The starting design was a 113-residue nanobody modelled against the ribonuclease P protein component from Termititenax, possibly a single domain of that protein. All structures and outcomes here were predicted by computation, and none was tested experimentally.

Target sequence: MLKTLTRQSDFQTVYETGRKQVSRSFVLFYLPHAEFRYAVVASKKTIGNAVHRNRAKRLLRELVRSTAAPLLSGRQAGYLTLVARAAVLKTGLEQMKEELAKCLKNWLSD

Starting nanobody: QVQLQESGGGLVQAGGSLRLSCAASGNSRYMKIMGWYRQAPGKEREFVAAIDRGGAAGYADSVKGRFTISRDNAKNTVYLQMNSLKPEDTAVYYCASSSNRYWGQGTQVTVSS

Computed backbone of the complex, before any changes:
Amino acid sequence: MLKTLTRQSDFQTVYETGRKQVSRSFVLFYLPHAEFRYAVVASKKTIGNAVHRNRAKRLLRELVRSTAAPLLSGRQAGYLTLVARAAVLKTGLEQMKEELAKCLKNWLSD
Amino acid sequence: QVQLQESGGGLVQAGGSLRLSCAASGNSRYMKIMGWYRQAPGKEREFVAAIDRGGAAGYADSVKGRFTISRDNAKNTVYLQMNSLKPEDTAVYYCASSSNRYWGQGTQVTVSS
């Protein structure tokens, strides 16, 4: 089971001091840590109403489940935050998987 | 493969400071994330801090604000600056790399009251 960032201070630390990578569909913030935890964000300014924000968050959670979890399993863990960009609602899931995998492989050894 | 060698441990009074170093050699692709763990007698090894190549760092709650991890990528060396040391920081400190696949032999830190 994938754990989320439940403490506001951890979320803030990842967002403020983590490494940032921008891709077409999302922005990824991350830092190394003892365990894997994640958060997904969809702002009203960028994504709009609650229906769109919920859809964006669902897509990002699926992306984490299908791509981040396999790549991070049994490896150096970390805290991740994925922030939706407008394109998230228009980008196919397979393309988003490639975007995230590239970010994470760049970050991880072997 | 990667070889890790810790240094800088020793005996220090509570409230004092130490700086640990970890020299890494070998295949640099396994040096992207480096970290420090520690193990006190009778306890499990626990996370202290980790840092990626770009400087993003995470810390255990018990050391936040007192310890700072840093790295010099040109020297393949990772540092742990330990300030405001407490007796509970007494442990063997281990350098780790590449998803904790490679470990050094450890350096002893002893903090006396």

Numbering runs sequentially along each chain, with no antibody scheme. The binder's CDR2 lay along a target strand, where G58 formed a backbone hydrogen bond with target P32 and Y59 bonded through its backbone to target H33. Binder A50 packed on target P32, and A56 on target G18, R19 and L31. Binder I33 and D52 both met target W107, in a helix near the C-terminus, while R29, Y30 and K32 of CDR1 engaged that end of the chain.

CDR3 reached target R75 and Q76 through S99, and target D110 through R101. In the framework, F47 rested on target H33 and A34, and D61 and K64 formed salt bridges with target R7 and D10, respectively. Each trial mutated the incumbent, the best design up to that point, and was compared with it.

Trial 1 made I33N in CDR1, where the isoleucine packed against target P32, Q76 and W107. With this mutation, the complex was predicted to be far less stable. Asparagine kept only the contact with Q76, and packing elsewhere on target W107 and L31 was lost. New polar contacts, including a salt bridge from binder D52 to target R19, apparently could not make up for putting an amide in a largely hydrophobic site.

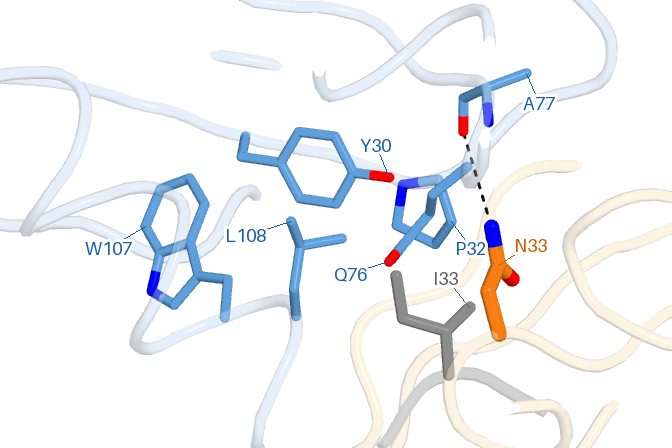
I33N beside target P32, Q76 and W107, with the old side chain gray, the new one orange and target residues blue. Here and below, any dashes link polar atoms that lie close in one sampled model; the description keeps to bonds found in a majority of the models.

Trial 2 introduced G54K in CDR2, at a glycine that only grazed target R19. The variant's predicted affinity was higher, and it became the incumbent. The lysine packed on R19, perhaps using its aliphatic stem to add contact despite the matching charges. Binder R101 also now lay near target R75.

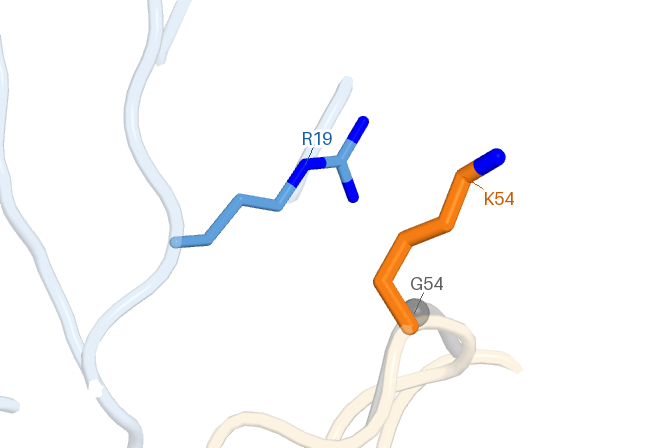
G54K beside target R19.

Trial 3 tested N100E in CDR3, where the asparagine lightly brushed target R75. The mutation weakened predicted binding. Although an acid might seem a natural partner for arginine, the glutamate made no lasting target contact, and binder R101 left the vicinity of R75. The new charge may have disturbed the loop without finding a partner.

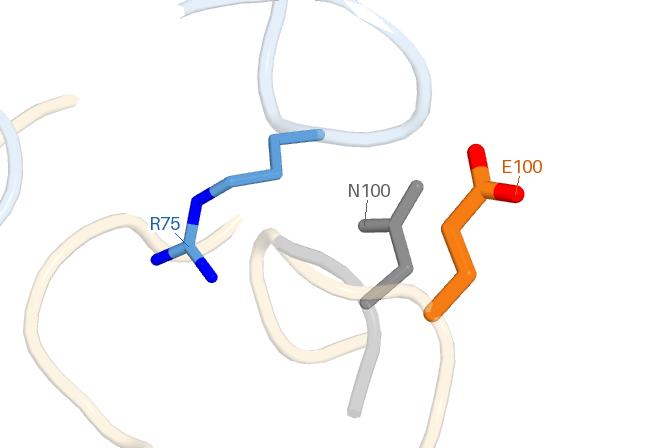
N100E near target R75.

Trial 4 made S99R in CDR3, replacing a serine that packed on target R75. Its effect on predicted binding was essentially nil, and the incumbent stayed. The arginine packed on both R75 and Q76 but brought positive charge close to R75, so extra contact and repulsion may have cancelled.

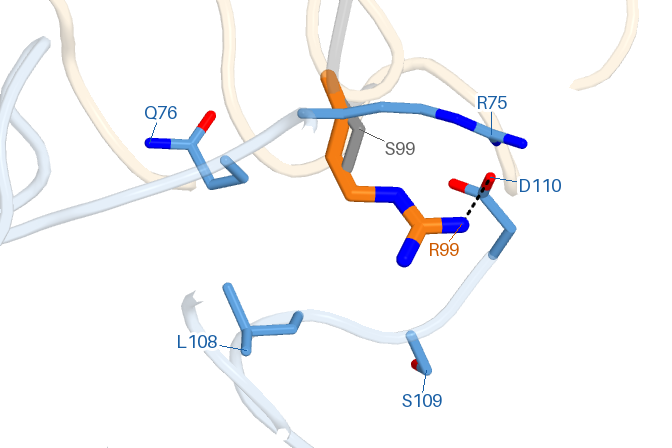
S99R with target R75, Q76 and D110.

Trial 5 placed A57W in CDR2, where the alanine made only glancing contact with target L31 and P32. The variant's computed affinity was far below the incumbent's. No reliable binding arrangement emerged, so new contacts could not be assigned. A bulky indole next to the backbone pairing at binder G58 may have been hard to accommodate.

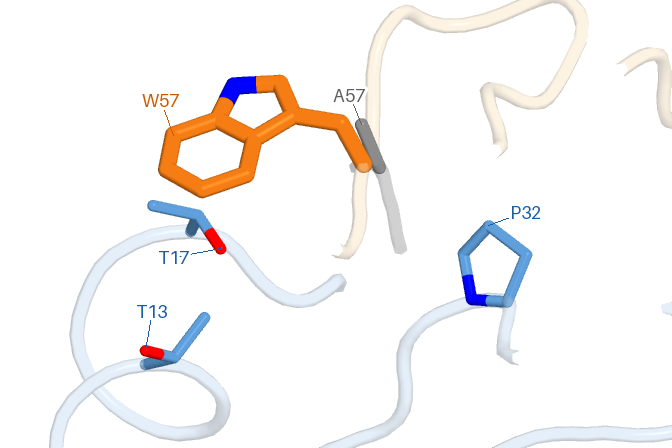
A57W with target T13, T17 and P32.

Trial 6 combined I51K/R101E. Binder I51, in CDR2, hardly reached target P32, and R101, in CDR3, sat near the like-charged target R75. With both mutations, the modelled complex was far less stable and could not be placed with confidence. Charging a hydrophobic position or reversing the CDR3 charge could each have done harm, and the trial did not separate them.

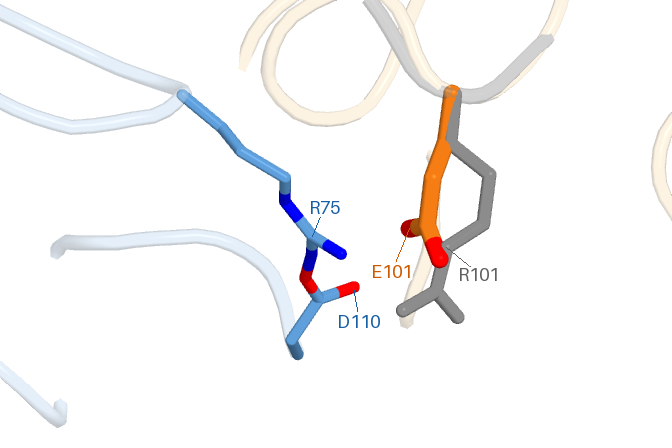
R101E near target R75 and D110, with the variant laid onto the earlier design's pose.

Trial 7 paired G58A/R101G, changing the glycine whose backbone bonded to target P32 and the arginine near target R75. Predicted affinity was far lower, with no dependable pose. A methyl group might have crowded the backbone pairing, and glycine might have loosened CDR3, but neither mutation could be blamed individually.

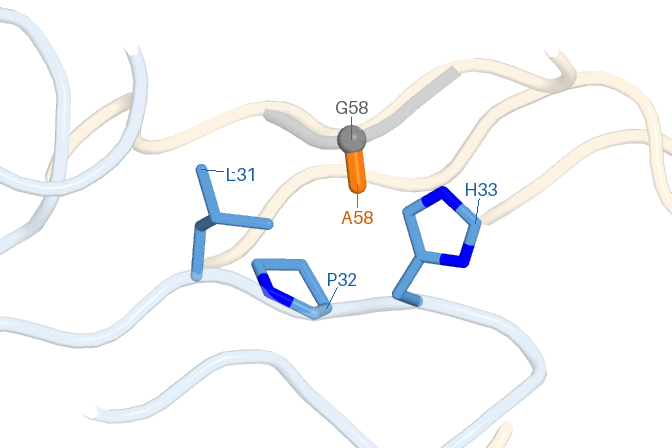
G58A with target L31, P32 and H33, with the variant laid onto the earlier design's pose.

Trial 8 made D52Q in CDR2, where the aspartate hydrogen-bonded to target W107. This greatly weakened predicted binding and left the pose uncertain. Glutamine can also accept a hydrogen bond, but it is longer and neutral. The site plausibly needed aspartate's short reach, its negative charge near target R19, or both.

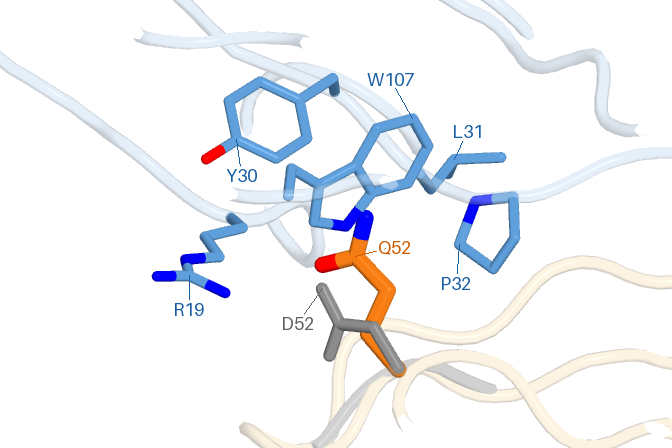
D52Q with target R19, P32 and W107, with the variant laid onto the earlier design's pose.

Trial 9 tested I51W, at the isoleucine that just skimmed target P32. The predicted effect was a large reduction in binding, and no trustworthy pose was found. So marginal a contact did not explain the loss. This position usually faces into the nanobody's core, so a tryptophan, like the earlier lysine, may have distorted CDR2 from within.

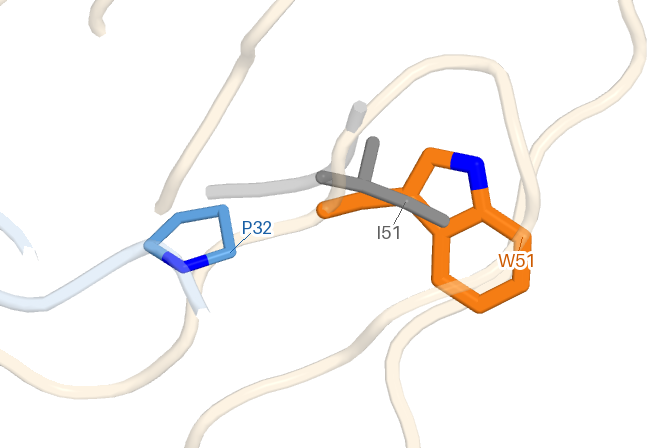
I51W near target P32.

Trial 10 made I33L, exchanging the side chain that packed on target P32, Q76 and W107 for its isomer. Affinity appeared far lower in the prediction, which gave no settled arrangement of the two chains. Taken with I33N, this suggested that hydrophobicity alone was insufficient and that isoleucine's beta-branched shape mattered.

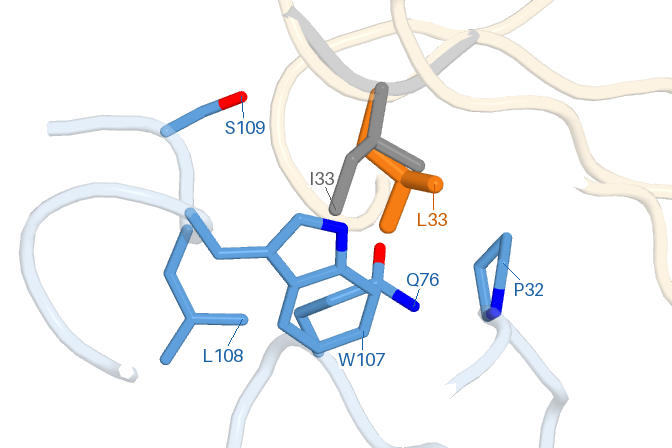
I33L with target P32, Q76 and W107, with the variant laid onto the earlier design's pose.

Trial 11 introduced Y59H in CDR2, where the tyrosine's backbone hydrogen-bonded to target H33. With histidine there, the complex was predicted to be more stable, and the mutation joined G54K in the incumbent. The same backbone bond remained and no new contact appeared, so the contacts left the gain unexplained.

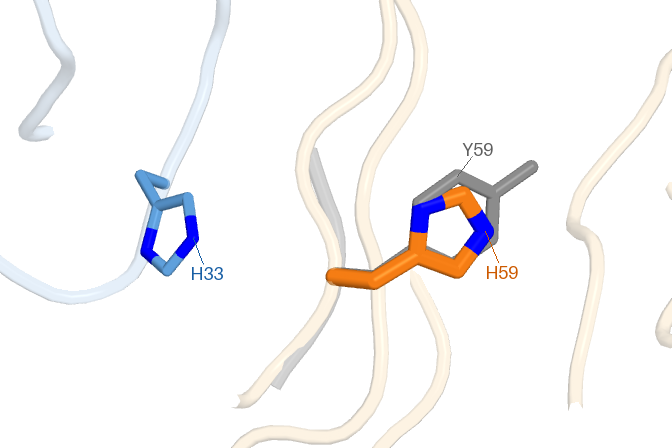
Y59H beside target H33.

Trial 12 repeated N100E on the updated incumbent, whose asparagine still only grazed target R75. Predicted affinity was again lower. Binder K32 gained packing on target D110, but the glutamate once more found no stable partner, suggesting that an acid alone was not positioned to use R75.

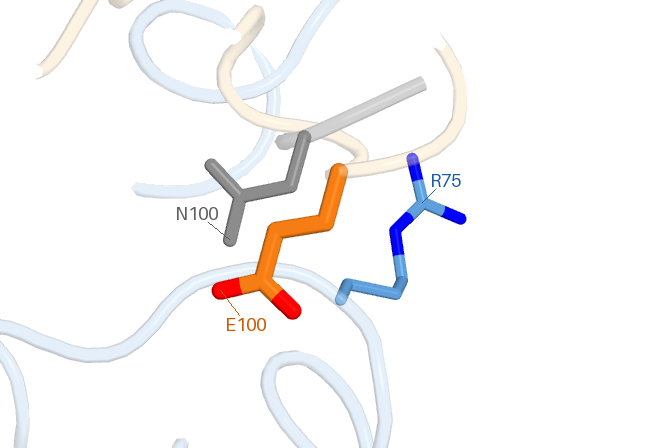
N100E near target R75.

Trial 13 made S98K in CDR3, at a serine in slight contact with target D110. The mutation weakened modelled binding. The lysine formed no salt bridge with D110 and held no other target contact. Binder K32 took up packing on D110 while R29 lost it, so the added charge may merely have rearranged an already basic patch.

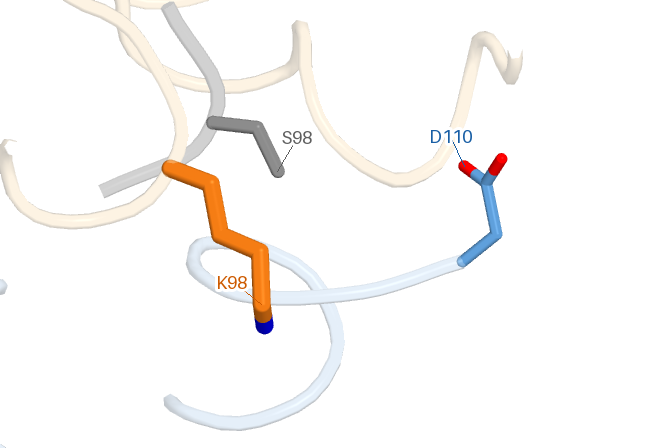
S98K near target D110.

Trial 14 combined S98W/N100E, at the CDR3 residues that lightly touched target D110 and R75, respectively. Together they did essentially nothing to predicted binding and were not kept. The tryptophan packed on target P32, H33 and Q76, and this time the glutamate packed on R75 and formed a salt bridge with it. However, binder I33 lost target Q76, R29 lost target D110, and R101 moved away from R75. Since N100E alone had been unfavorable, the tryptophan probably compensated, perhaps by repositioning the loop.

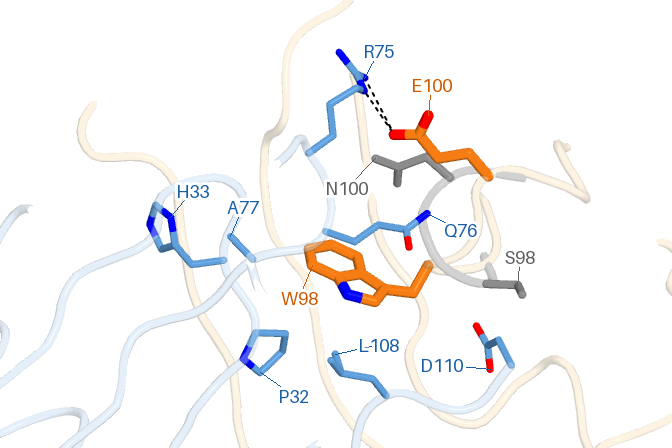
S98W/N100E with target P32, H33, R75, Q76 and D110.

Trial 15 made R53S/K54G in CDR2, replacing an arginine with no persistent target contact and reverting the lysine that packed on target R19. The variant's computed affinity was higher, and it became the incumbent, with Y59H retained. The serine just reached R19, the glycine made no steady contact, and binder R29 regained a backbone hydrogen bond to target S109. Removing positive charge near R19 may have helped, although the earlier gain from G54K argued against simple repulsion. The serine was never tested separately on this incumbent.

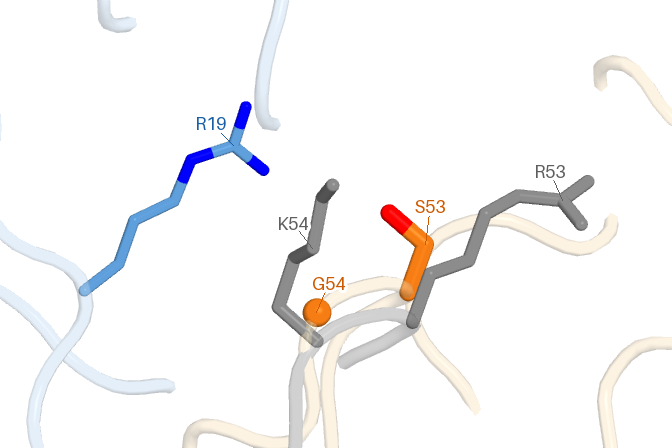
R53S/K54G near target R19.

Trial 16 tested G58S alone, at the glycine paired with the backbone of target P32. With serine there, the complex was expected to be far less stable. The serine packed on target L31 and hydrogen-bonded to the P32 backbone, but the backbone-to-backbone bond was gone. In CDR1, R29, K32 and I33 lost contacts with target S109, N106 and L108, respectively. Even a small side chain seemed enough to shift the binder, consistent with the earlier variant containing G58A.

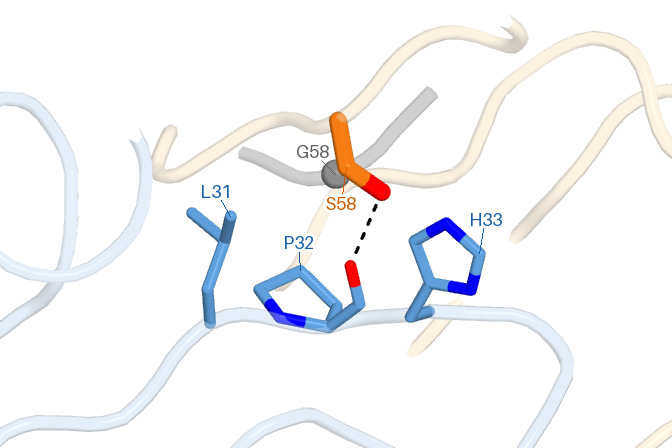
G58S with target L31, P32 and H33.

Trial 17 made A57L, at the alanine that skirted target L31 and P32. Predicted affinity was lower. The leucine only brushed those residues and target T17, gaining no firm packing. With tryptophan having fared worse still, the cost at this position appeared to grow with size.

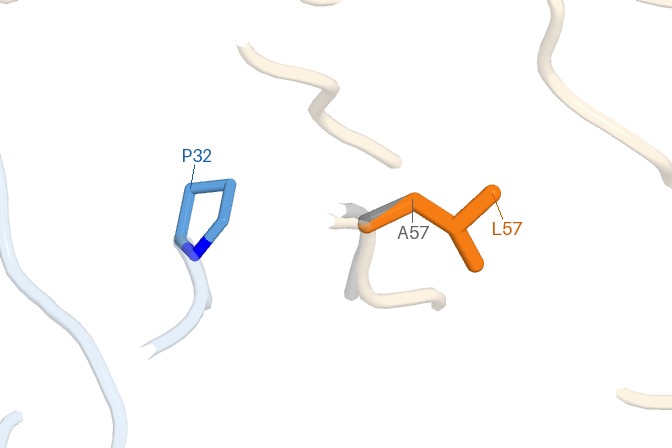
A57L beside target P32.

Trial 18 introduced R101D, at the CDR3 arginine lying near target R75. The mutation greatly weakened predicted binding. The aspartate did not engage R75 or any other target residue steadily, and the CDR1 contacts with target N106, L108 and S109 seen to be vulnerable in trial 16 were lost again. Every variant lacking R101 had done badly, and this one isolated the position. The arginine may have supported the loop arrangement or complemented the acidic end of the target at D110.

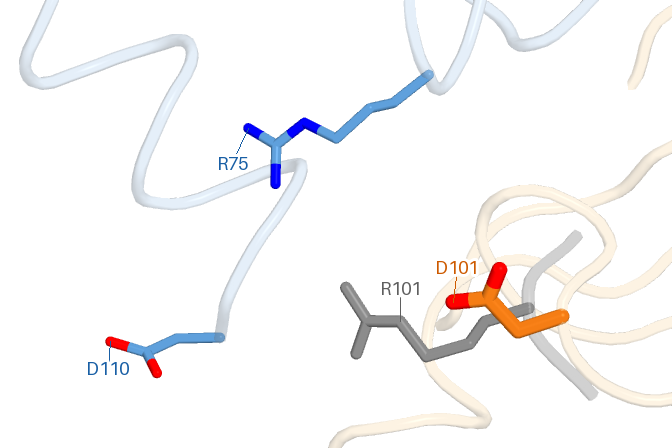
R101D near target R75 and D110.

The best design overall came from trial 15 and differed from the start by R53S/Y59H, since G54K had been reverted. It was predicted to bind far better than the starting nanobody, and its interface was modelled with confidence.

Final nanobody: QVQLQESGGGLVQAGGSLRLSCAASGNSRYMKIMGWYRQAPGKEREFVAAIDSGGAAGHADSVKGRFTISRDNAKNTVYLQMNSLKPEDTAVYYCASSSNRYWGQGTQVTVSS

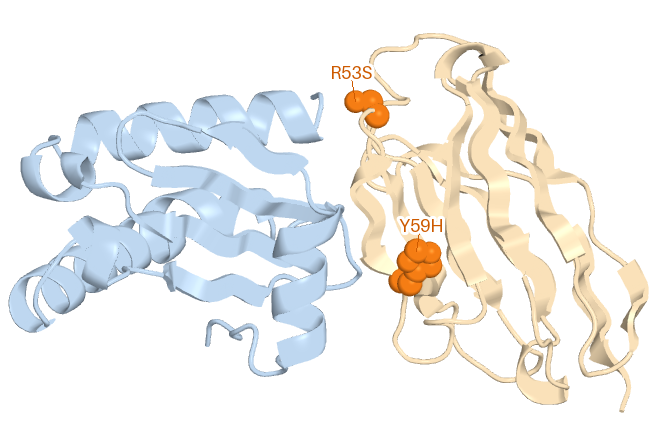
The whole final complex, with the target pale blue, the binder pale orange and the side chains that differ from the start as orange spheres.

For this target, the predictions favor a close fit around its P32 and W107. On the binder, that means isoleucine at 33 to pack on target P32, Q76, W107 and L108, aspartate at 52 to hydrogen-bond to W107, and glycine at 58 to pair with the P32 backbone. Even conservative replacements at these positions were costly. The models also prefer isoleucine at 51, a small alanine at 57 and histidine over tyrosine at 59, with serine and glycine the best pair tried at 53 and 54.

Around that center, the final model used binder R29, Y30 and K32 to hold the target's C-terminal end, including a salt bridge from R29 to D110, and N100 to hydrogen-bond to the backbone of target R75. Binder F47, A50, A56, D61 and K64 kept their contacts, but were never varied. Arginine remains the favored residue at 101 despite its nearness to target R75.

The predictions argue against added bulk at binder positions 51 and 57, any side chain at 58, and charges chosen only because an opposite charge lies nearby on the target, as with S98K, R101D or N100E alone. CDR3 tolerated S99R and S98W/N100E, but their extra contacts brought no predicted gain.